Substitutions in a nanobody against a Weissella IrrE N-terminal-like domain-containing protein

Target sequence, possibly one domain of the protein: MIPNNLEEVEALLDMKIYQAGIQLFEDEWESDDPDVAFRTNDDEYLIIMNTNFKTPYTRVHRKAHEFSHTLYSDIQHGEAYHFSPYLRNKDEVVANHGGIKILTEIIYHEMPLEERDWMKFMDVMNLPIEYESIVQECVRTA

Starting nanobody, numbered sequentially along the chain: QVQLVESGGGLVQAGGSLRLSCAASGSLSSMIFVGWYRQAPGKQRELVAAILRGGTTNYADSVKGRFTLSRDNAKNTVYLQMNSLKPEDTAVYYCNVMNKREYWGQGTQVTVSS

The two are predicted to dock like this:
């Protein structure tokens, strides 16, 4: 059952990020620039969530997206990726798919298939219809 | 391109203080991450202290309460005030900044004698 309050999901996501050895920061910028994932020259990863980033997407989705970049995207050494919800860029398609996969695994991994409500996931995460097929797939295979 | 020049390192007795400075050739106010790393002989480089674009600071557990990082955007300089120094703090200290790309200084030696 997906909770209406995403705090528990985010706490589990934070644990996964920590276990992967990734430094996770929150910071409030003067601008509403998107969240960022960064790969250092020493092959370490950082995620910085901008608390002033104005977007309809939930914070837990944004964080899972950045974490997905560190796992599945080919970030160049010493370079950064910013959050982007669009499904046109190959790296952003991978990150959006991977982020949904991570979240659905957290929520549904131990849940029987007949109890998994992908439409509820869409609603709670405030996801647009473009995410429908990704969400259905990730919920089914979690 | 951003050039970073560290200064303020040196030899100090245990319990003493040093203030490291890192002067940048470009604006630090636009950097997403500004930090100090250190590397002791035979060890991996580690993050000591960081200040983020919005002012959030982060410190390694081993230096919390003893080290203070600050930034002067008008001078494009970041400082690391190191108090209550221990021999274990002996290392080369590196200034690091990040925006779209990562930049490093050449390092400054800090040696804490017992």
């Amino acid at each position: 059952m997906i909770p209406n309050n995403l705090e528990e999901v985010e706490a589990l996501l934070d644990m996964k990020i920590y276990q992967a050895g990734i430094q996770l920061f929150e910071d409030e910028w003067e601008s509403d620039d998107p969240d960022v994932a960064f790969r250092t020259n020493d092959d370490e990863y950082l995620i910085i969530m901008n608390t002033n980033f104005k977007t309809p997407y939930t914070r837990v989705h944004r964080k899972a997206h950045e974490f997905s970049h560190t796992l599945y995207s080919d970030i160049q050494h010493g370079e950064a990726y910013h959050f982007s919800p669009y499904l046109r860029n190959k790296d952003e398609v991978v990150a959006n798919h991977g982020g949904i996969k991570i979240l659905t695994e957290i929520i549904y991994h131990e849940m029987p298939l007949e109890e998994r409500d992908w439409m509820k996931f869409m609603d709670v995460m405030n996801l647009p219809i473009e995410y429908e097929s990704i969400v259905q797939e990730c919920v089914r295979t979690a | 391109q951003v050039q970073l020049v560290e200064s303020g390192g040196g030899l100090v007795q245990a319990g003493g203080s040093l203030r490291l400075s890192c002067a940048a050739s470009g604006s630090l106010s636009s950097m997403i991450f500004v930090g100090w790393y250190r590397q002791a002989p035979g060890k991996q480089r580690e993050l000591v202290a960081a200040i983020l674009r919005g002012g959030t600071t982060n410190y390694a557990d081993s230096v919390k309460g003893r080290f203070t990082l600050s930034r002067d955007n008008a001078k494009n300089t970041v400082y690391l005030q190191m108090n209550s120094l221990k021999p274990e703090d002996t290392a080369v200290y590196y200034c690091n900044v990040m925006n779209k790309r990562e930049y490093w200084g050449q390092g400054t030696q800090v040696t804490v004698s017992s």

All structures and binding outcomes described here are predicted by computation, and none has been measured.

1. Problem: What does V34T+T57I+N99G do to the starting design, our initial reference? Binder V34 and T57 make no steady target contact, while N99 in CDR3 grazes target F38 and A80. Solution: The variant scores about level with the reference and is not kept. T34 and I57 remain out of contact, and G99 still grazes target F38. These side chains probably contribute little to the interface.

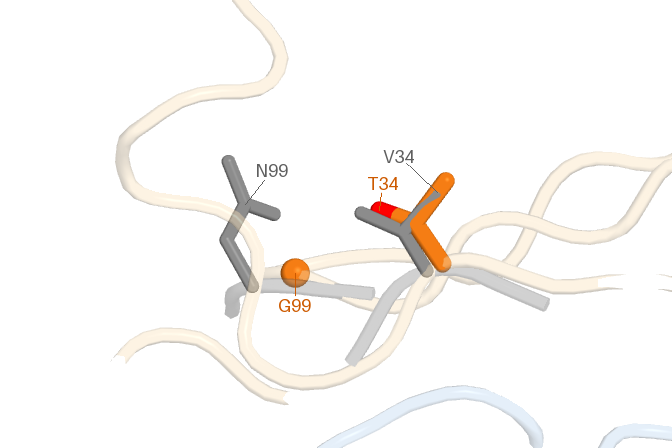
Binder N99G and V34T, with old side chains gray and new ones orange; target residues, blue in other close-ups, are too distant to be drawn. Throughout, dashed lines are the polar contacts of just the one model drawn; the discussion ignores those that don't recur across predictions.

2. Problem: Binder S29 in CDR1 has no stable contact with the target. How does S29A fare? Solution: The ranking is essentially unchanged, and the reference stays. A29 makes no steady contact either, so the hydroxyl appears dispensable. Elsewhere, the salt bridge from binder R101 to target E79 disappears at no evident cost.

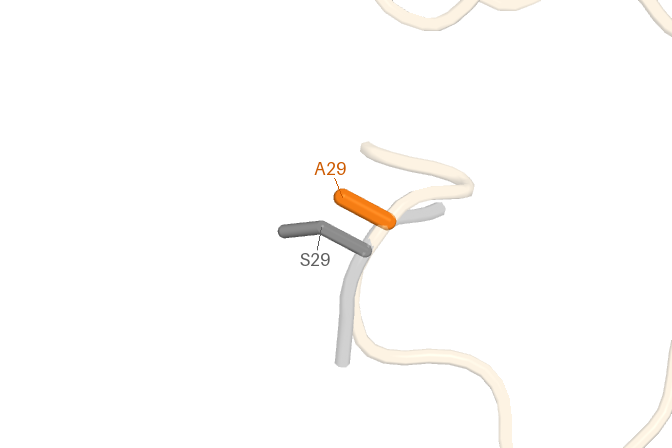
Binder S29A, with no target residue near enough to draw.

3. Problem: What follows from L52Y+R101N+E102N? Binder L52 in CDR2 rests against target F25 and D27. In CDR3, R101 forms a salt bridge with target E79, while E102 lies against target F38, T40, N41 and G78 and hydrogen-bonds to the last two. Solution: This variant ranks far worse and is dropped. It cannot be placed reliably on the target, so its contacts are unknown. Tyrosine may crowd the space that leucine fills, or the shorter asparagines may miss their polar partners, but these effects cannot be separated.

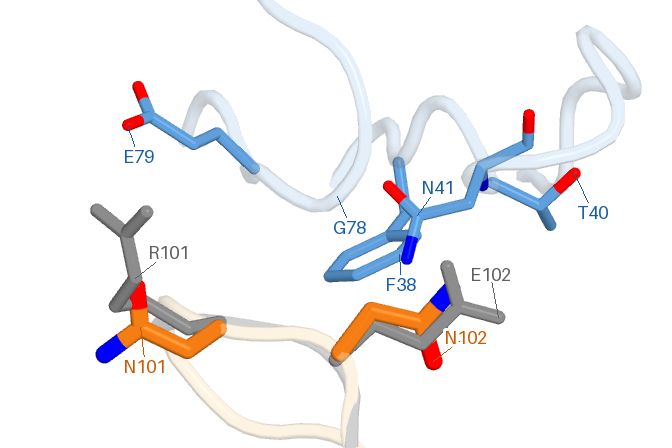
Binder E102N and R101N, laid onto the reference pose beside target F38, T40, N41, G78 and E79.

4. Problem: M31F puts an aromatic ring in CDR1, where binder M31 has no lasting target contact. What is the effect? Solution: The two designs rank about equally, so M31 stays. F31 finds no steady partner, and a hydrophobic ring presumably adds little unless it is buried against the target.

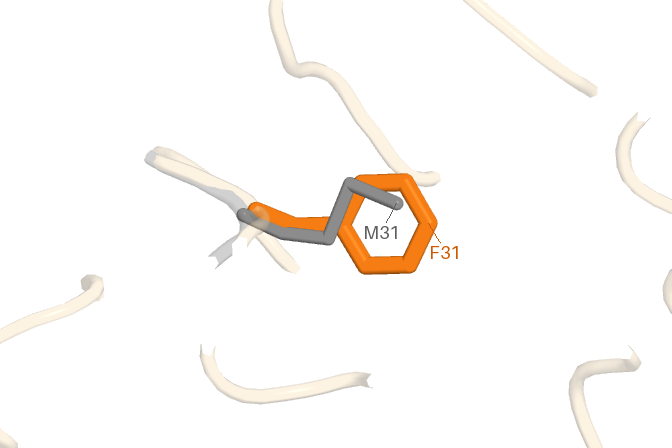
Binder M31F, with no target residue in drawing range.

5. Problem: Binder R53 in CDR2 leans on target W29, hydrogen-bonds to target S31 and pairs with the charge of target D33, while its backbone bonds to target D27. How does R53M compare? Solution: It scores about the same and is not adopted. Methionine keeps the backbone bond and the packing against W29 but loses the links to S31 and D33. This suggests that arginine's charged tip is expendable here.

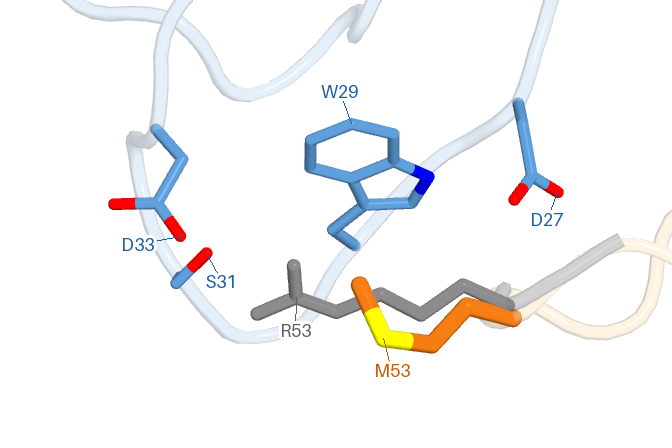
Binder R53M with target D27, W29, S31 and D33.

6. Problem: Binder M98 in CDR3 sits against target F38 and L46. What happens with M98K? Solution: The variant scores above the reference and replaces it. K98 keeps both contacts, plausibly because lysine's long hydrocarbon stem can stand in for methionine. Binder K100 gains a backbone hydrogen bond with target A80, while binder F33 loses its contact with target F25. A positive charge may suit this acidic surface, although the contacts of K98 in this model do not explain the gain.

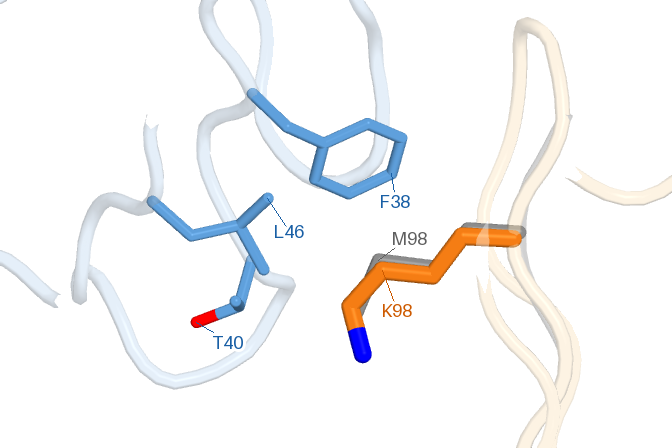
Binder M98K with target F38, T40 and L46.

7. Problem: Where does G55L+N58R+K98R rank? In the binder's CDR2, G55 brushes target D27 and N58 rests on target F25; binder K98 contacts target F38 and L46. Solution: It falls far below the reference and is discarded. No dependable bound arrangement emerges. Each substitution adds bulk, and losing glycine also restricts the CDR2 backbone, so crowding or loop strain is plausible. No single substitution can be blamed.

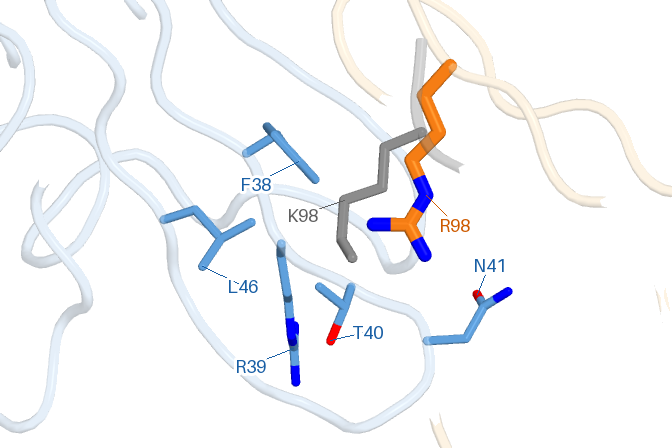
Binder K98R with target F38, R39, T40, N41 and L46.

8. Problem: What does V34T+K100T+E102A do? Binder V34 is out of steady contact, and K100 shares a backbone hydrogen bond with target A80. Binder E102 touches target F38, T40, N41 and G78, bonding to the backbones of the last two. Solution: The variant ranks better and becomes the reference. T34 remains off the interface. T100 settles against target F38 and G78 and hydrogen-bonds to the G78 backbone, while A102 touches target T40 and bonds through its own backbone to target N41. Binder I32 shifts from target W29 to F38, binder F33 regains target F25, and binder K98 reaches target T40. Smaller side chains may let CDR3 sit more snugly, but the credit belongs to the combination.

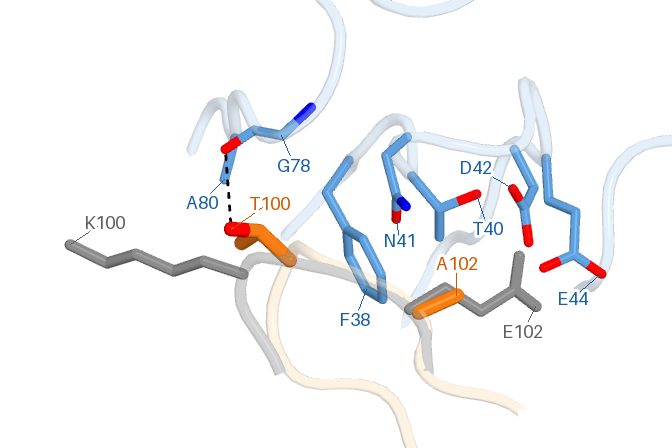
Binder E102A and K100T, with the old binder laid onto the new pose, beside target F38, T40, N41, D42, E44, G78 and A80.

9. Problem: Binder S30 has no steady partner, while K98 now lies against target T40 and L46 and forms a salt bridge with target E44. Binder A102 contacts target T40 and N41. How does S30K+K98I+A102E score? Solution: It scores below the reference, which is retained. K30 makes no steady contact. I98 packs only against target F38 and cannot form the salt bridge. E102 hydrogen-bonds to target N41, but binder T100 loses its bond to target G78. The missing charge pair and the larger residue at 102 are both plausible causes.

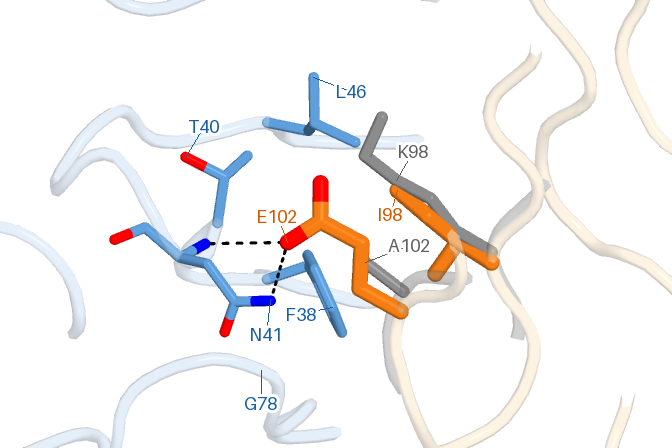
Binder A102E and K98I, with the old binder laid onto the new pose, beside target F38, T40, N41, L46 and G78.

10. Problem: Binder I32 in CDR1 nestles against target F38 and I48. What is the result of I32S? Solution: The variant ranks far worse and is set aside. The prediction gives it no trustworthy position on the target. As the only substitution, I32S accounts for the drop, probably because serine is too small and polar to cover this hydrophobic patch.

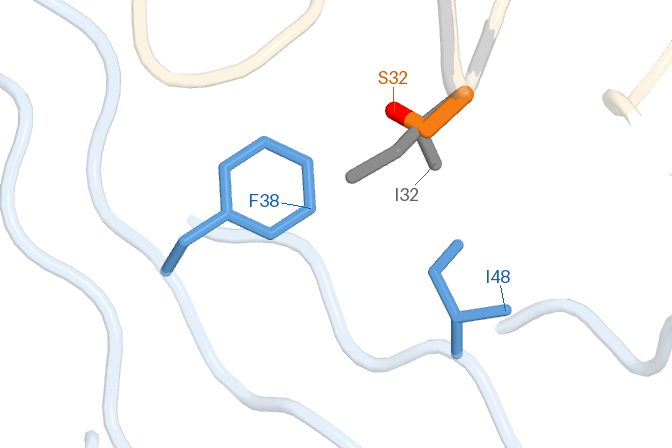
Binder I32S, laid onto the reference pose beside target F38 and I48.

11. Problem: How does K98M+T100K+A102E compare with the reference? Binder K98 engages target T40, L46 and E44, binder T100 meets target F38 and G78, and binder A102 meets target T40 and N41. Solution: It ranks worse and is not carried forward. M98 packs against target F38, T40 and L46 without a salt bridge, and K100 only skims the surface, although E102 recovers its hydrogen bonds to target N41 and G78. This variant is the starting design plus V34T, so the reference's advantage appears to depend on its CDR3 substitutions as a group.

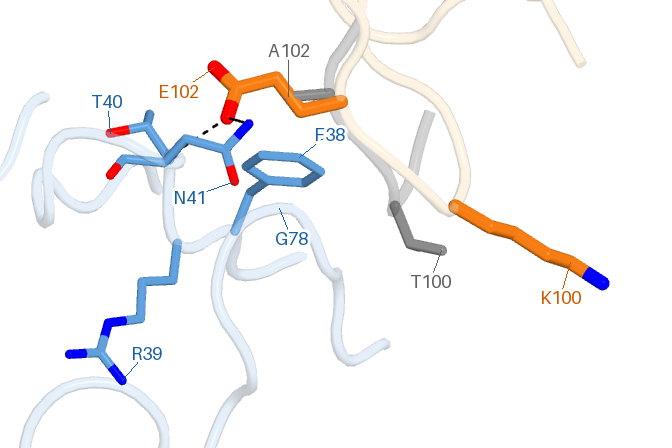
Binder A102E and T100K, with the old binder laid onto the new pose, beside target F38, R39, T40, N41 and G78.

12. Problem: Binder G55 lightly touches target D27, as N99 does target F38 and R101 does target N41 and G78. What comes of G55H+N99V+R101V? Solution: The variant scores far below the reference and is rejected. Its placement is too uncertain for contacts to be read. Replacing a glycine and adding two branched valines may distort the loops. Both variants that replace G55 fare badly, though neither tests it alone.

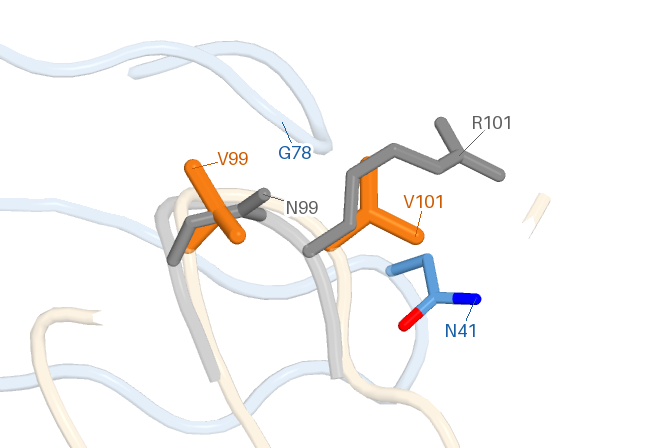
Binder R101V and N99V with target N41 and G78.

13. Problem: What happens with L52W+R53Y+G54D in CDR2? Binder L52 lies against target F25 and D27, and R53 against target W29, while the backbones of R53 and G54 hydrogen-bond to target D27. Solution: The reference stays, as the variant ranks far worse. No convincing complex is predicted. Tryptophan may be too large at 52, and aspartate at 54 could repel target D27. Position 53 tolerates methionine, but that does not establish that tyrosine fits.

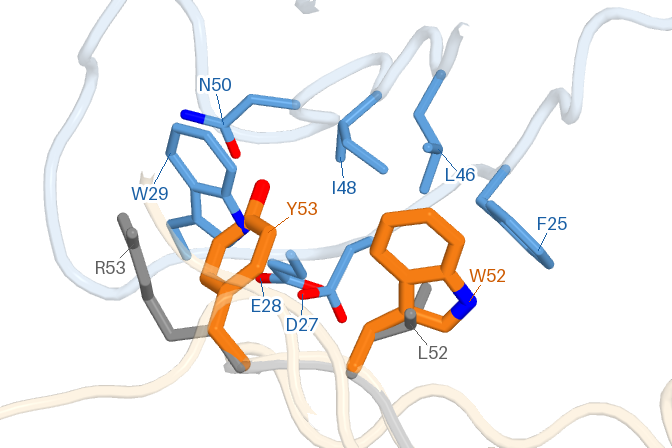
Binder R53Y and L52W, laid onto the reference pose beside target F25, D27, E28, W29, L46, I48 and N50.

14. Problem: Binder L52 contacts target F25 and D27, binder T56 hydrogen-bonds to that aspartate through both backbone and side chain, and binder N99 grazes target F38. How does L52T+T56K+N99V fare? Solution: It lands far below the reference and is not kept. The way it would sit on the target is unresolved. Despite its complementary charge, lysine may be unable to reproduce threonine's close hydrogen bond to D27. Reduced packing at 52 or strain from V99 could also contribute.

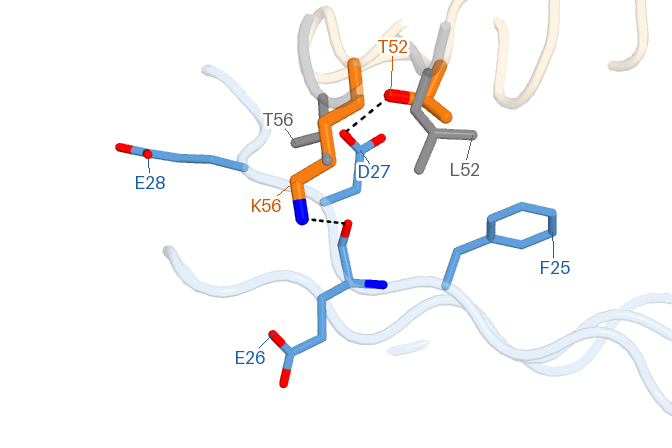
Binder T56K and L52T with target F25, E26, D27 and E28.

15. Problem: I32L moves the branch point of the binder side chain that touches target F38 and I48. What is the effect? Solution: The variant scores above the reference and takes its place. L32 lies against target W29 and F38, giving up I48, and binder K98 regains contact with target F38. Leucine is similar to isoleucine in size and hydrophobicity, so the gain likely reflects a better fit to the two aromatic rings.

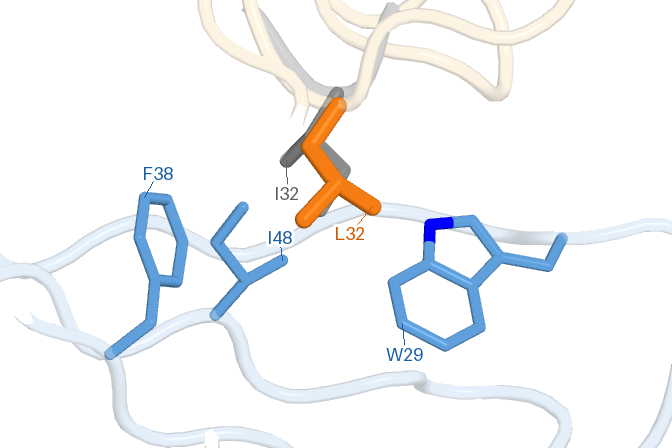
Binder I32L with target W29, F38 and I48.

The best design overall carries I32L+V34T+M98K+K100T+E102A. It ranks far better than the starting design, and its interface is predicted with confidence.

Final sequence: QVQLVESGGGLVQAGGSLRLSCAASGSLSSMLFTGWYRQAPGKQRELVAAILRGGTTNYADSVKGRFTLSRDNAKNTVYLQMNSLKPEDTAVYYCNVKNTRAYWGQGTQVTVSS

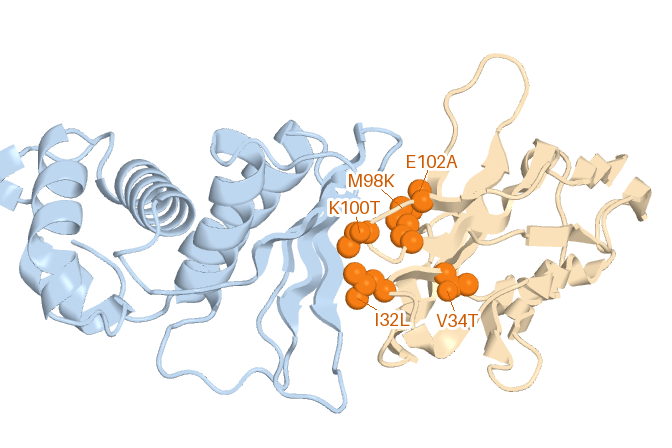
The whole final complex, with the target pale blue, the binder pale orange and the side chains that differ from the start as orange spheres.

The predictions favor a binder that covers the target's hydrophobic residues and meets the nearby acidic ones with well-placed polar groups. The clearest evidence is at binder position 32, which needs a hydrophobic side chain near target W29 and F38, with leucine preferred to isoleucine. Binder F33, L47, L52 and N58 cover target F25, while the backbones of R53, G54 and T56, together with the T56 hydroxyl, hold target D27. At binder position 53, either arginine or methionine can pack against target W29.

In CDR3, the predictions favor lysine at 98, whose stem lies on target F38, T40 and L46 while its charge pairs with target E44. They also favor the compact T100 and A102, though these are supported only in combination. The substitutions tried at binder positions 29, 31 and 57, outside the interface, make little apparent difference.

For predicted binding, avoid a small polar residue at binder position 32, and avoid pairing an uncharged residue at 98 with glutamate at 102. Be wary of replacing binder L52, G54, G55 or T56: every variant that does so ranks far worse, although each carries other substitutions too.